# Mutating a nanobody against an Actinomycetes carrier domain

The target is a carrier domain-containing protein from Actinomycetes.

Target sequence: MDHTDGVVLAAIRAHATAILPDLAPADIVPERTLAELGLNSVDRSEVVTNVMDDLDVLVPITEFRQAMPVAELVVLFERYR

Starting nanobody: EVQLVESGGGVVQPGGSLRLSCAASGFTLRNDFLYWYRQAAGIERELIASILLGGKTIYVDSVKGRFTISRDNSENTMYLQMNSLRAEDTGLYYCARAHGFSDDDEPPELYWGQGTLVTVSS

Computed backbone of the complex, before any changes:
């Protein structure tokens, strides 16, 4: 298991599924966006802020695009670790 | 209209402390993402601390353990307590806020204060 990739993806999955309990972690695949998974703008804000908290990393808000695939989110968070 | 007014800047010796305030009007701080940025001369504005939605605080590495962001919702005011100040902390300090992400494909809009000057000099 790649420690860096696994940690960020796991955090995204944990927080997204905590907001939408009908969402399975396996549905959160790299090519899909959080919006496509059913998370509204408040939900997406909560996911990214909770991931920042888990990783103890502050990512500038202007780095986030609304249509970012999960893969791009992982890369973004890894850049600021 | 939404306004943010910073205060509390000044001149302080290295190792000293300052407490900055950011008074908000036109919105309730409780429901927004809240930030402190700073800008040294000749450098782009730098995000240094945030209160995330739900109240959790996060800092960039250069200020961790020295700066503490807090919020007093009854006074609609955010604070930045700055301890162990260094010469490289000199700059204009801005508070900023955003509502969460929008549903259109645009970045969150930031609202800025006017800034308060902090000078750390021996």
């Amino acid at each position: 298991m790649d420690h860096t990739d696994g940690v960020v993806l796991a955090a995204i999955r944990a927080h997204a599924t905590a907001i939408l309990p009908d969402l399975a972690p396996a549905d959160i695949v790299p090519e899909r966006t959080l919006a496509e998974l059913g998370l509204n703008s408040v939900d997406r804000s909560e996911v990214v802020t909770n991931v920042m908290d888990d990783l103890d990393v502050l990512v500038p808000i202007t780095e986030f695009r609304q249509a970012m695939p999960v893969a791009e989110l992982v890369v973004l968070f890894e850049r600021y670790r | 209209e939404v306004q943010l007014v910073e205060s509390g800047g000044g001149v302080v010796q290295p190792g000293g402390s300052l407490r900055l305030s950011c008074a908000a009007s036109g919105f309730t701080l409780r429901n927004d993402f809240l930030y402190w940025y700073r800008q040294a001369a000749g450098i782009e504005r730098e995000l240094i601390a945030s209160i995330l939605l739900g109240g959790k605080t996060i800092y960039v590495d250069s200020v961790k353990g020295r700066f503490t962001i807090s919020r007093d919702n009854s006074e609609n005011t955010m604070y930045l307590q700055m301890n162990s100040l260094r010469a490289e902390d000199t700059g204009l300090y801005y508070c900023a806020r955003a509502h969460g992400f929008s549903d259109d494909d645009e970045p969150p809009e930031l609202y800025w204060g006017q800034g308060t000057l902090v000078t750390v000099s021996s």

All structures and binding effects described here are computed predictions rather than measurements.

## F101Q and D105V

What happens when CDR3 takes F101Q and D105V?

Prediction: The pair is expected to hurt binding, so the starting design remains the current lead. Binder F101 nestles among target S41, R44, S45, V48, I61, F64 and Q66, while binder D105 is peripheral. The candidate cannot be placed reliably. Losing the aromatic ring is the likelier cause, though neither mutation is tested alone.

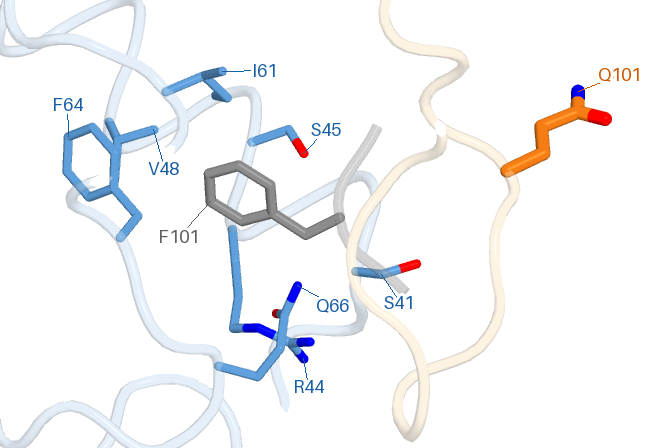
F101Q overlaid on the earlier pose near target S45, V48, I61 and F64, with the old side chain gray, the new one orange and target residues blue. These views use one predicted model apiece and draw its polar contacts as dashes; the text goes by what most predictions agree on, which may be fewer bonds.

## I58T

How does threonine fare at CDR2 position 58?

Prediction: I58T ranks worse and is dropped. The isoleucine lies against target M52 and L58, and with threonine the binding geometry becomes uncertain. A hydroxyl may be a poor match for this greasy patch.

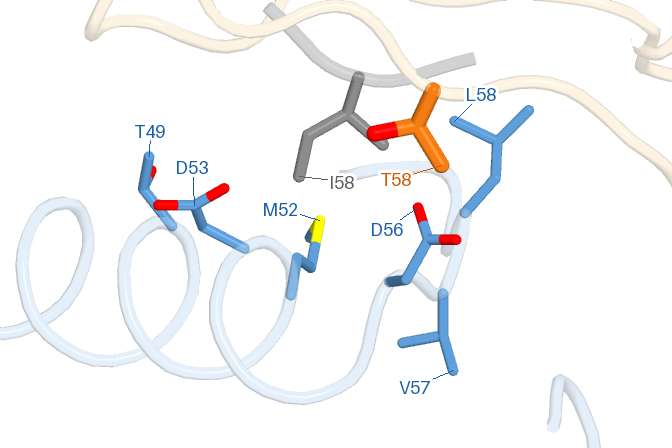
I58T beside target M52 and L58.

## G54F, I58A and P107D

What do G54F and I58A in CDR2 do alongside P107D in CDR3?

Prediction: They are predicted to improve binding, and this candidate becomes the current lead. Binder F54 reaches target E46, where glycine had no stable contact. Binder A58 keeps target L58 but gives up M52. Proline only grazed target F64, whereas binder D107 rests against target R65, a plausible charge match, and hydrogen-bonds to the Q66 backbone. No single mutation can claim the gain.

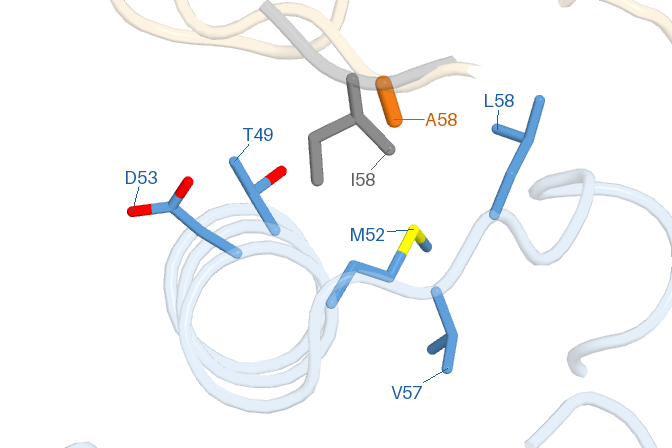
I58A near target M52 and L58.

## Y35F, L53R and S102T

What follows from one mutation in each CDR: Y35F, L53R and S102T?

Prediction: The candidate ranks far worse, with no dependable binding mode. Y35F removes the hydroxyl available to bond with the target's I61 backbone. L53R puts a charge where leucine meets target S45 and T49, and S102T adds branching to a residue whose backbone bonds to target R44. Any of these could contribute.

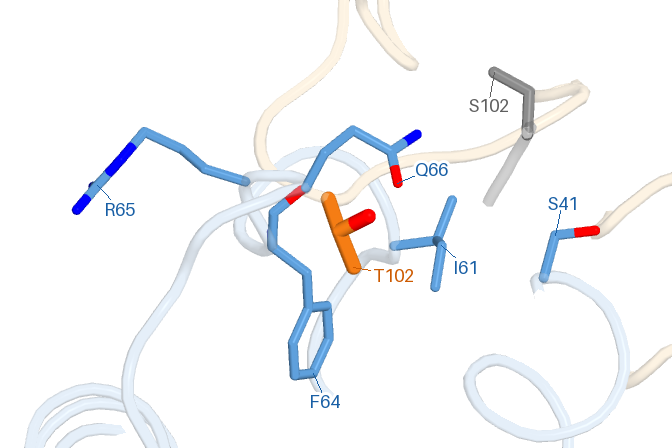
S102T overlaid on the earlier pose, near target S41, F64 and Q66.

## E109V

Does removing a CDR3 charge with E109V matter?

Prediction: Binding is expected to stay about the same, and the current lead keeps E109. Both side chains only brush target T62, which suggests that the interface asks little of this position.

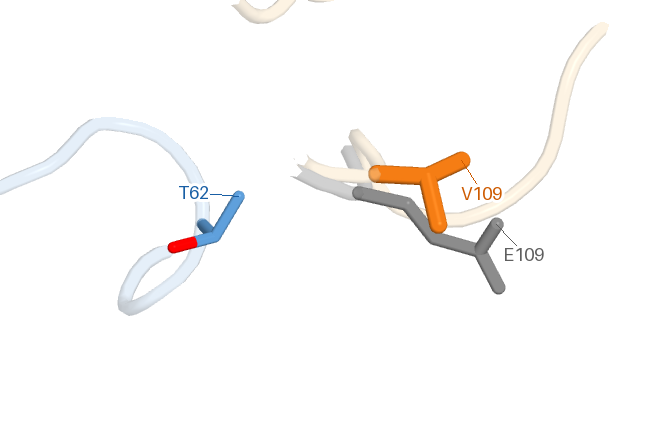
E109V beside target T62.

## D105S, D107G and L110I

How does CDR3 respond to D105S, D107G and L110I?

Prediction: The set is predicted to impair binding and is not kept. In the current lead, D107 engages target R65 and Q66, L110 leans on target T62, and D105 makes little contact. The new contacts are uncertain, but glycine removes an interacting side chain and may loosen the loop.

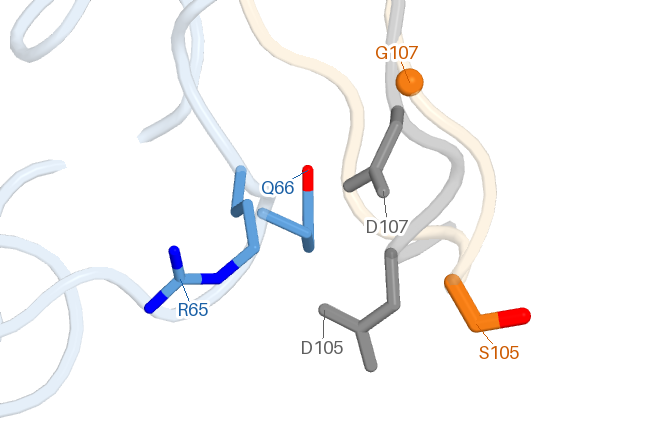
D107G and D105S near target R65 and Q66.

## K56Y and E106Y

What if K56Y in CDR2 and E106Y in CDR3 trade charges for rings?

Prediction: This candidate ranks worse, and its placement is unresolved. Binder K56 forms a salt bridge with target D53 and a hydrogen bond with N50, while binder E106 holds target Q66 through its backbone. Tyrosine cannot supply the salt bridge, a plausible but unproven cause.

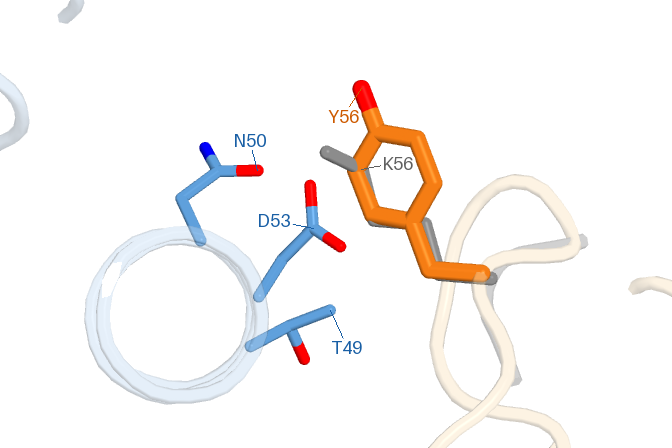
K56Y with target T49, N50 and D53.

## A98L

What does a larger side chain do at CDR3 position 98?

Prediction: A98L is expected to hurt binding badly and is discarded. Alanine only skims target I61 and T62, yet leucine leaves no convincing complex. There may be little room at this point near the base of the loop.

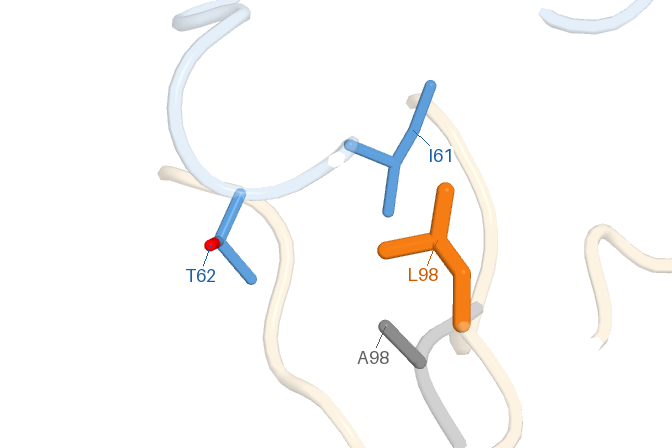
A98L beside target I61 and T62.

## L34S and G55D

What comes of L34S in CDR1 with G55D in CDR2?

Prediction: The pair is expected to help binding, and both mutations join the current lead. Neither position touches the target consistently, before or after. Elsewhere, binder L53 gains contact with target E46, while binder Y35 loses its packing against target I61 and binder K56 its bond to target N50. These shifts do not explain the gain.

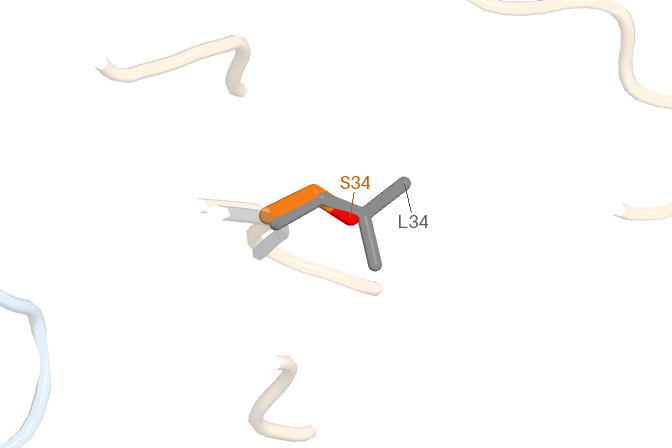
L34S, with no target residue close enough to draw.

## F101R and D105A

How do F101R and D105A play out in CDR3?

Prediction: They rank far worse and are left behind. Binder R101 keeps none of phenylalanine's broad packing or its backbone bond to target S45, and binder A105 makes no lasting contact. Together with the F101Q candidate, this suggests that the site prefers a hydrophobic ring, although both candidates also alter D105.

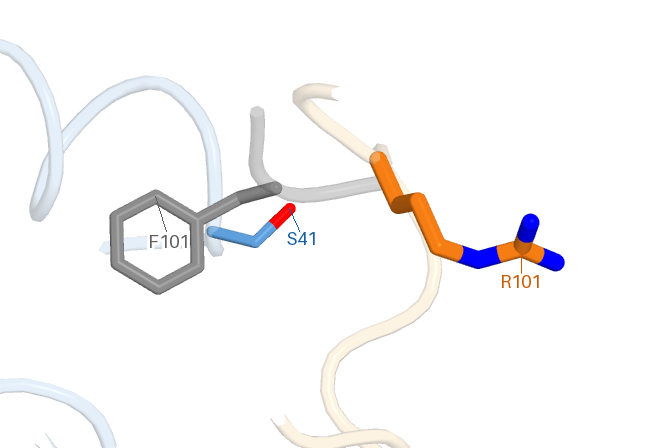
F101R near target S41, with the old binder laid onto the new pose.

## G100L, D105E and D107K

What is the effect of G100L, D105E and D107K in CDR3?

Prediction: The combination is predicted to impair binding, so the current lead stands. Binder positions 100 and 105 stay marginal, but K107 loses aspartate's contacts with target R65 and the Q66 backbone. Repulsion between lysine and arginine may contribute. Binder F101 also loses its backbone bond to target S45.

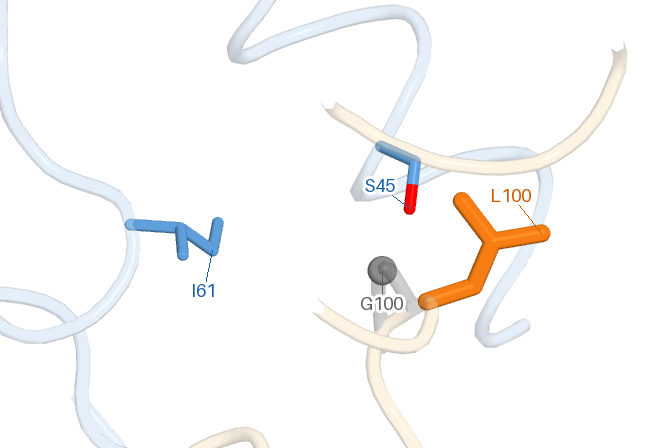
G100L near target S45 and I61.

## F54G, H99R and G100V

What happens with F54G in CDR2 plus H99R and G100V in CDR3?

Prediction: The candidate ranks far worse and has no trustworthy docked arrangement. F54G removes the ring lying against target E46. Binder H99 and G100 hardly reach the target, so their replacements might act through loop shape instead.

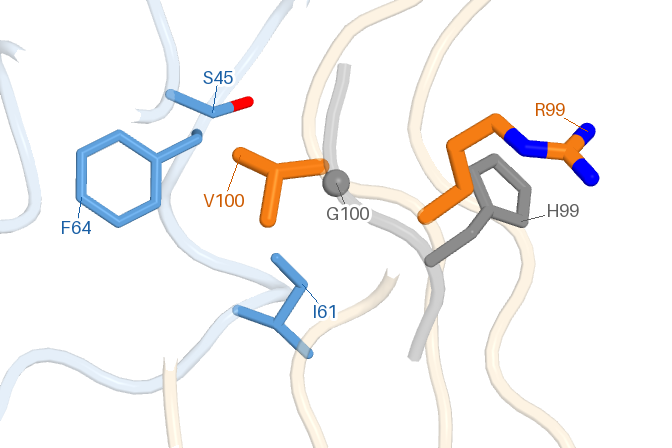
G100V and H99R with target S45, I61 and F64.

## S34V, A58I and G100V

How do S34V, A58I and G100V, spread across the CDRs, compare with the current lead?

Prediction: They are expected to hurt binding and are not adopted. Binder I58 regains target M52, while binder V34 and V100 make little or no contact. However, binder Y35 loses its bond to the target's I61 backbone, and binder F101 its bond to target S45. Recovering one contact need not improve the whole interface.

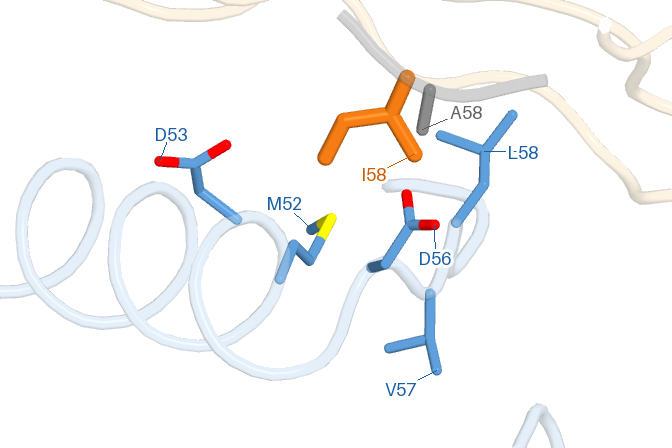
A58I beside target M52 and L58.

## A98S

What does a hydroxyl do at CDR3 position 98?

Prediction: A98S is predicted to improve binding greatly and enters the current lead. Like alanine, serine only grazes target I61. The new hydrogen bonds appear elsewhere, from binder N31 to target S45 and from binder S102 to target Q66. A small polar residue may help organize the loops without the crowding suspected for leucine.

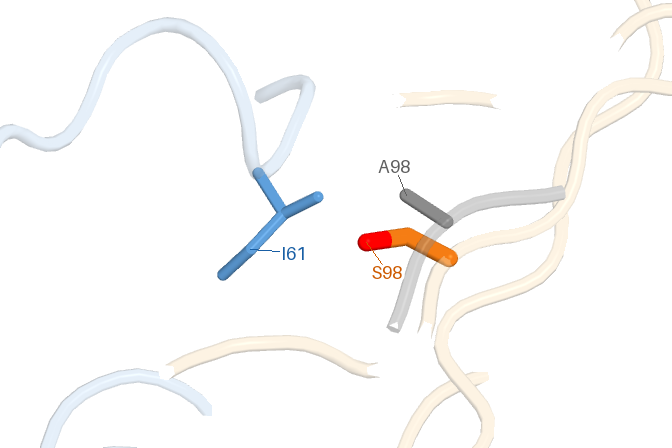
A98S next to target I61.

## D107P

What if D107P returns proline to CDR3?

Prediction: The reversion ranks worse, so D107 stays. Proline loses the packing against target R65 and the bond to the Q66 backbone, and binder N31 no longer bonds to target S45. This single mutation isolates a benefit of aspartate, probably its ability to accept a hydrogen bond beside a positive residue.

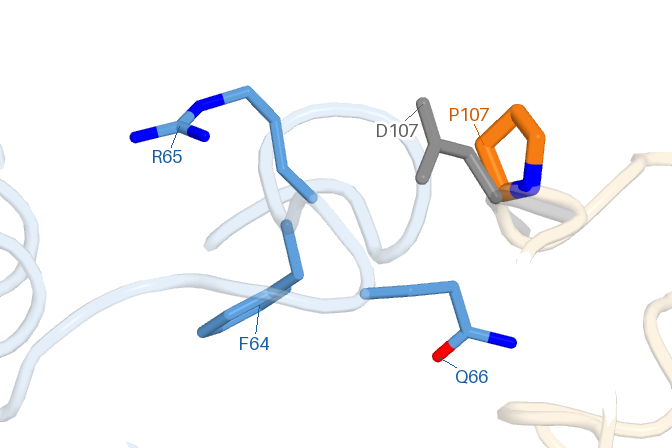
D107P with target F64, R65 and Q66.

## S50I and S98G

How does replacing two serines, S50I in CDR2 and S98G in CDR3, turn out?

Prediction: It is expected to hurt binding severely, and both serines are retained. Binder I50 makes fuller contact with target L58, while binder G98 has no consistent partner. Hydrogen bonds disappear between binder Y35 and the target's V59 backbone, and between binder S102 and target Q66. Bulk at 50, flexibility at 98 or both may disturb them.

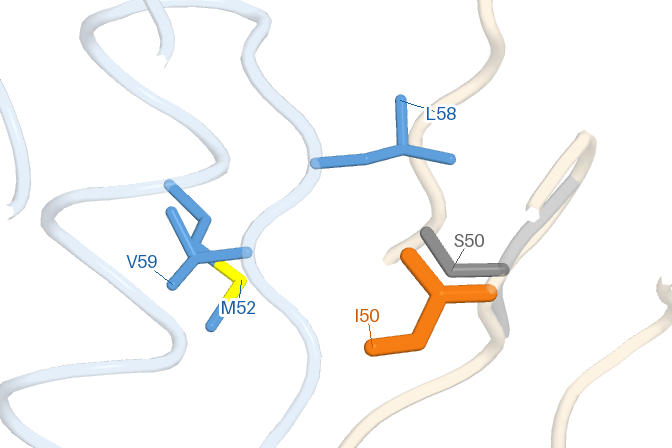
S50I near target M52, L58 and V59.

## S50V, K56R and S98M

What results from S50V and K56R in CDR2 with S98M in CDR3?

Prediction: This candidate ranks far worse, and its contacts cannot be assigned reliably. Arginine preserves the charge that pairs binder K56 with target D53, though with a different shape. The other mutations enlarge serines that barely reach target L58 and I61. Crowding would fit the A98L result, but the cause is not isolated.

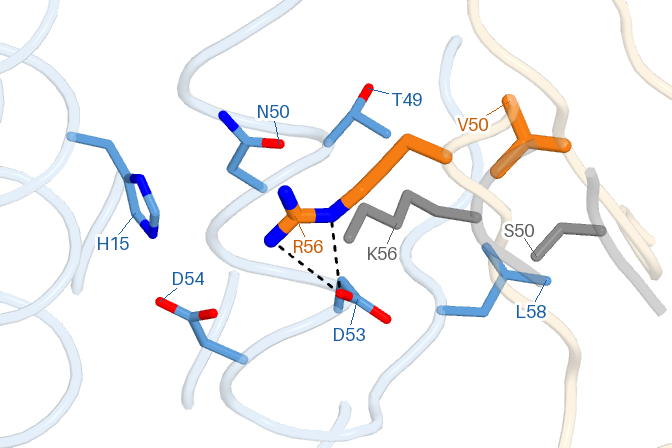
K56R and S50V with target T49, N50, D53 and L58.

## F33L and S102E

Where do F33L in CDR1 and S102E in CDR3 leave the design?

Prediction: They are predicted to impair binding sharply and are set aside. Binder F33 spans target S45, V48 and I61, while binder S102 bonds to target R44 and Q66. No clear binding geometry emerges. Leucine may underfill the ring's space, and glutamate may be too long to replace serine.

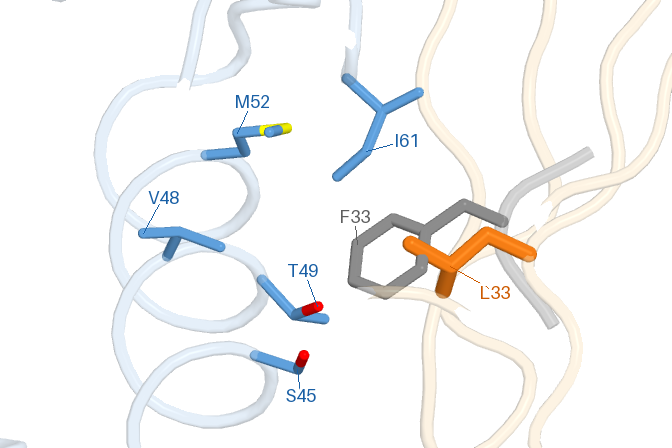
F33L near target S45, V48 and I61.

## F33L, F54R and G100L

What does F33L do in the company of F54R and G100L?

Prediction: The trio ranks far worse, leaving the current lead unchanged. It removes both the CDR1 ring and the CDR2 ring that covers target E46 and T49, and adds bulk to CDR3. The resulting complex is too uncertain to interpret, though lost aromatic packing is a reasonable suspect.

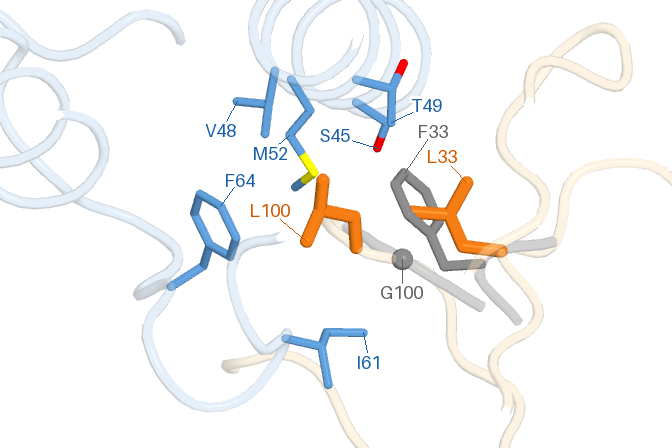
G100L and F33L with target S45, V48, I61 and F64.

## The final design: L34S, G54F, G55D, I58A, A98S and P107D

The best design overall is the lead established by A98S. It ranks far better than the starting nanobody, and its interface is predicted with confidence.

Final nanobody: EVQLVESGGGVVQPGGSLRLSCAASGFTLRNDFSYWYRQAAGIERELIASILLFDKTAYVDSVKGRFTISRDNSENTMYLQMNSLRAEDTGLYYCARSHGFSDDDEDPELYWGQGTLVTVSS

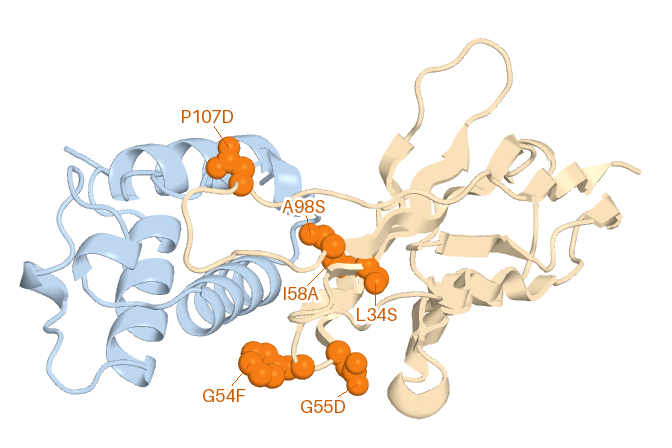
The final complex, with the target pale blue, the binder pale orange and side chains that differ from the start as orange spheres.

## What this target wants from a binder

The predictions favor an aromatic center, with binder F33 and F101 covering the surface around target S45, V48, I61 and F64. Hydrophobic binder L52, L53 and F54 follow the target helix from S45 to M52, while binder L47 and A58 meet target L58. Binder P108 and L110 add nonpolar contact with target I61 and T62.

Around that center, they favor matched polar groups. Binder lysines K56 and K64 pair with target D53 and D56, respectively, and binder Y35 bonds to the target backbone at V59 and I61. Binder N31 and D103 bond to target S45 and S41, while binder S102, E106 and D107 converge on target Q66. The clearest single-mutation evidence supports aspartate at binder position 107 and serine at 98, the latter apparently acting indirectly.

On the binder, the predictions argue against bulk at 98, threonine at 58 and proline at 107. Less certainly, because the mutations come in groups, they also disfavor losing the rings at 33, 54 or 101, replacing K56 or S102, and enlarging S50 or G100.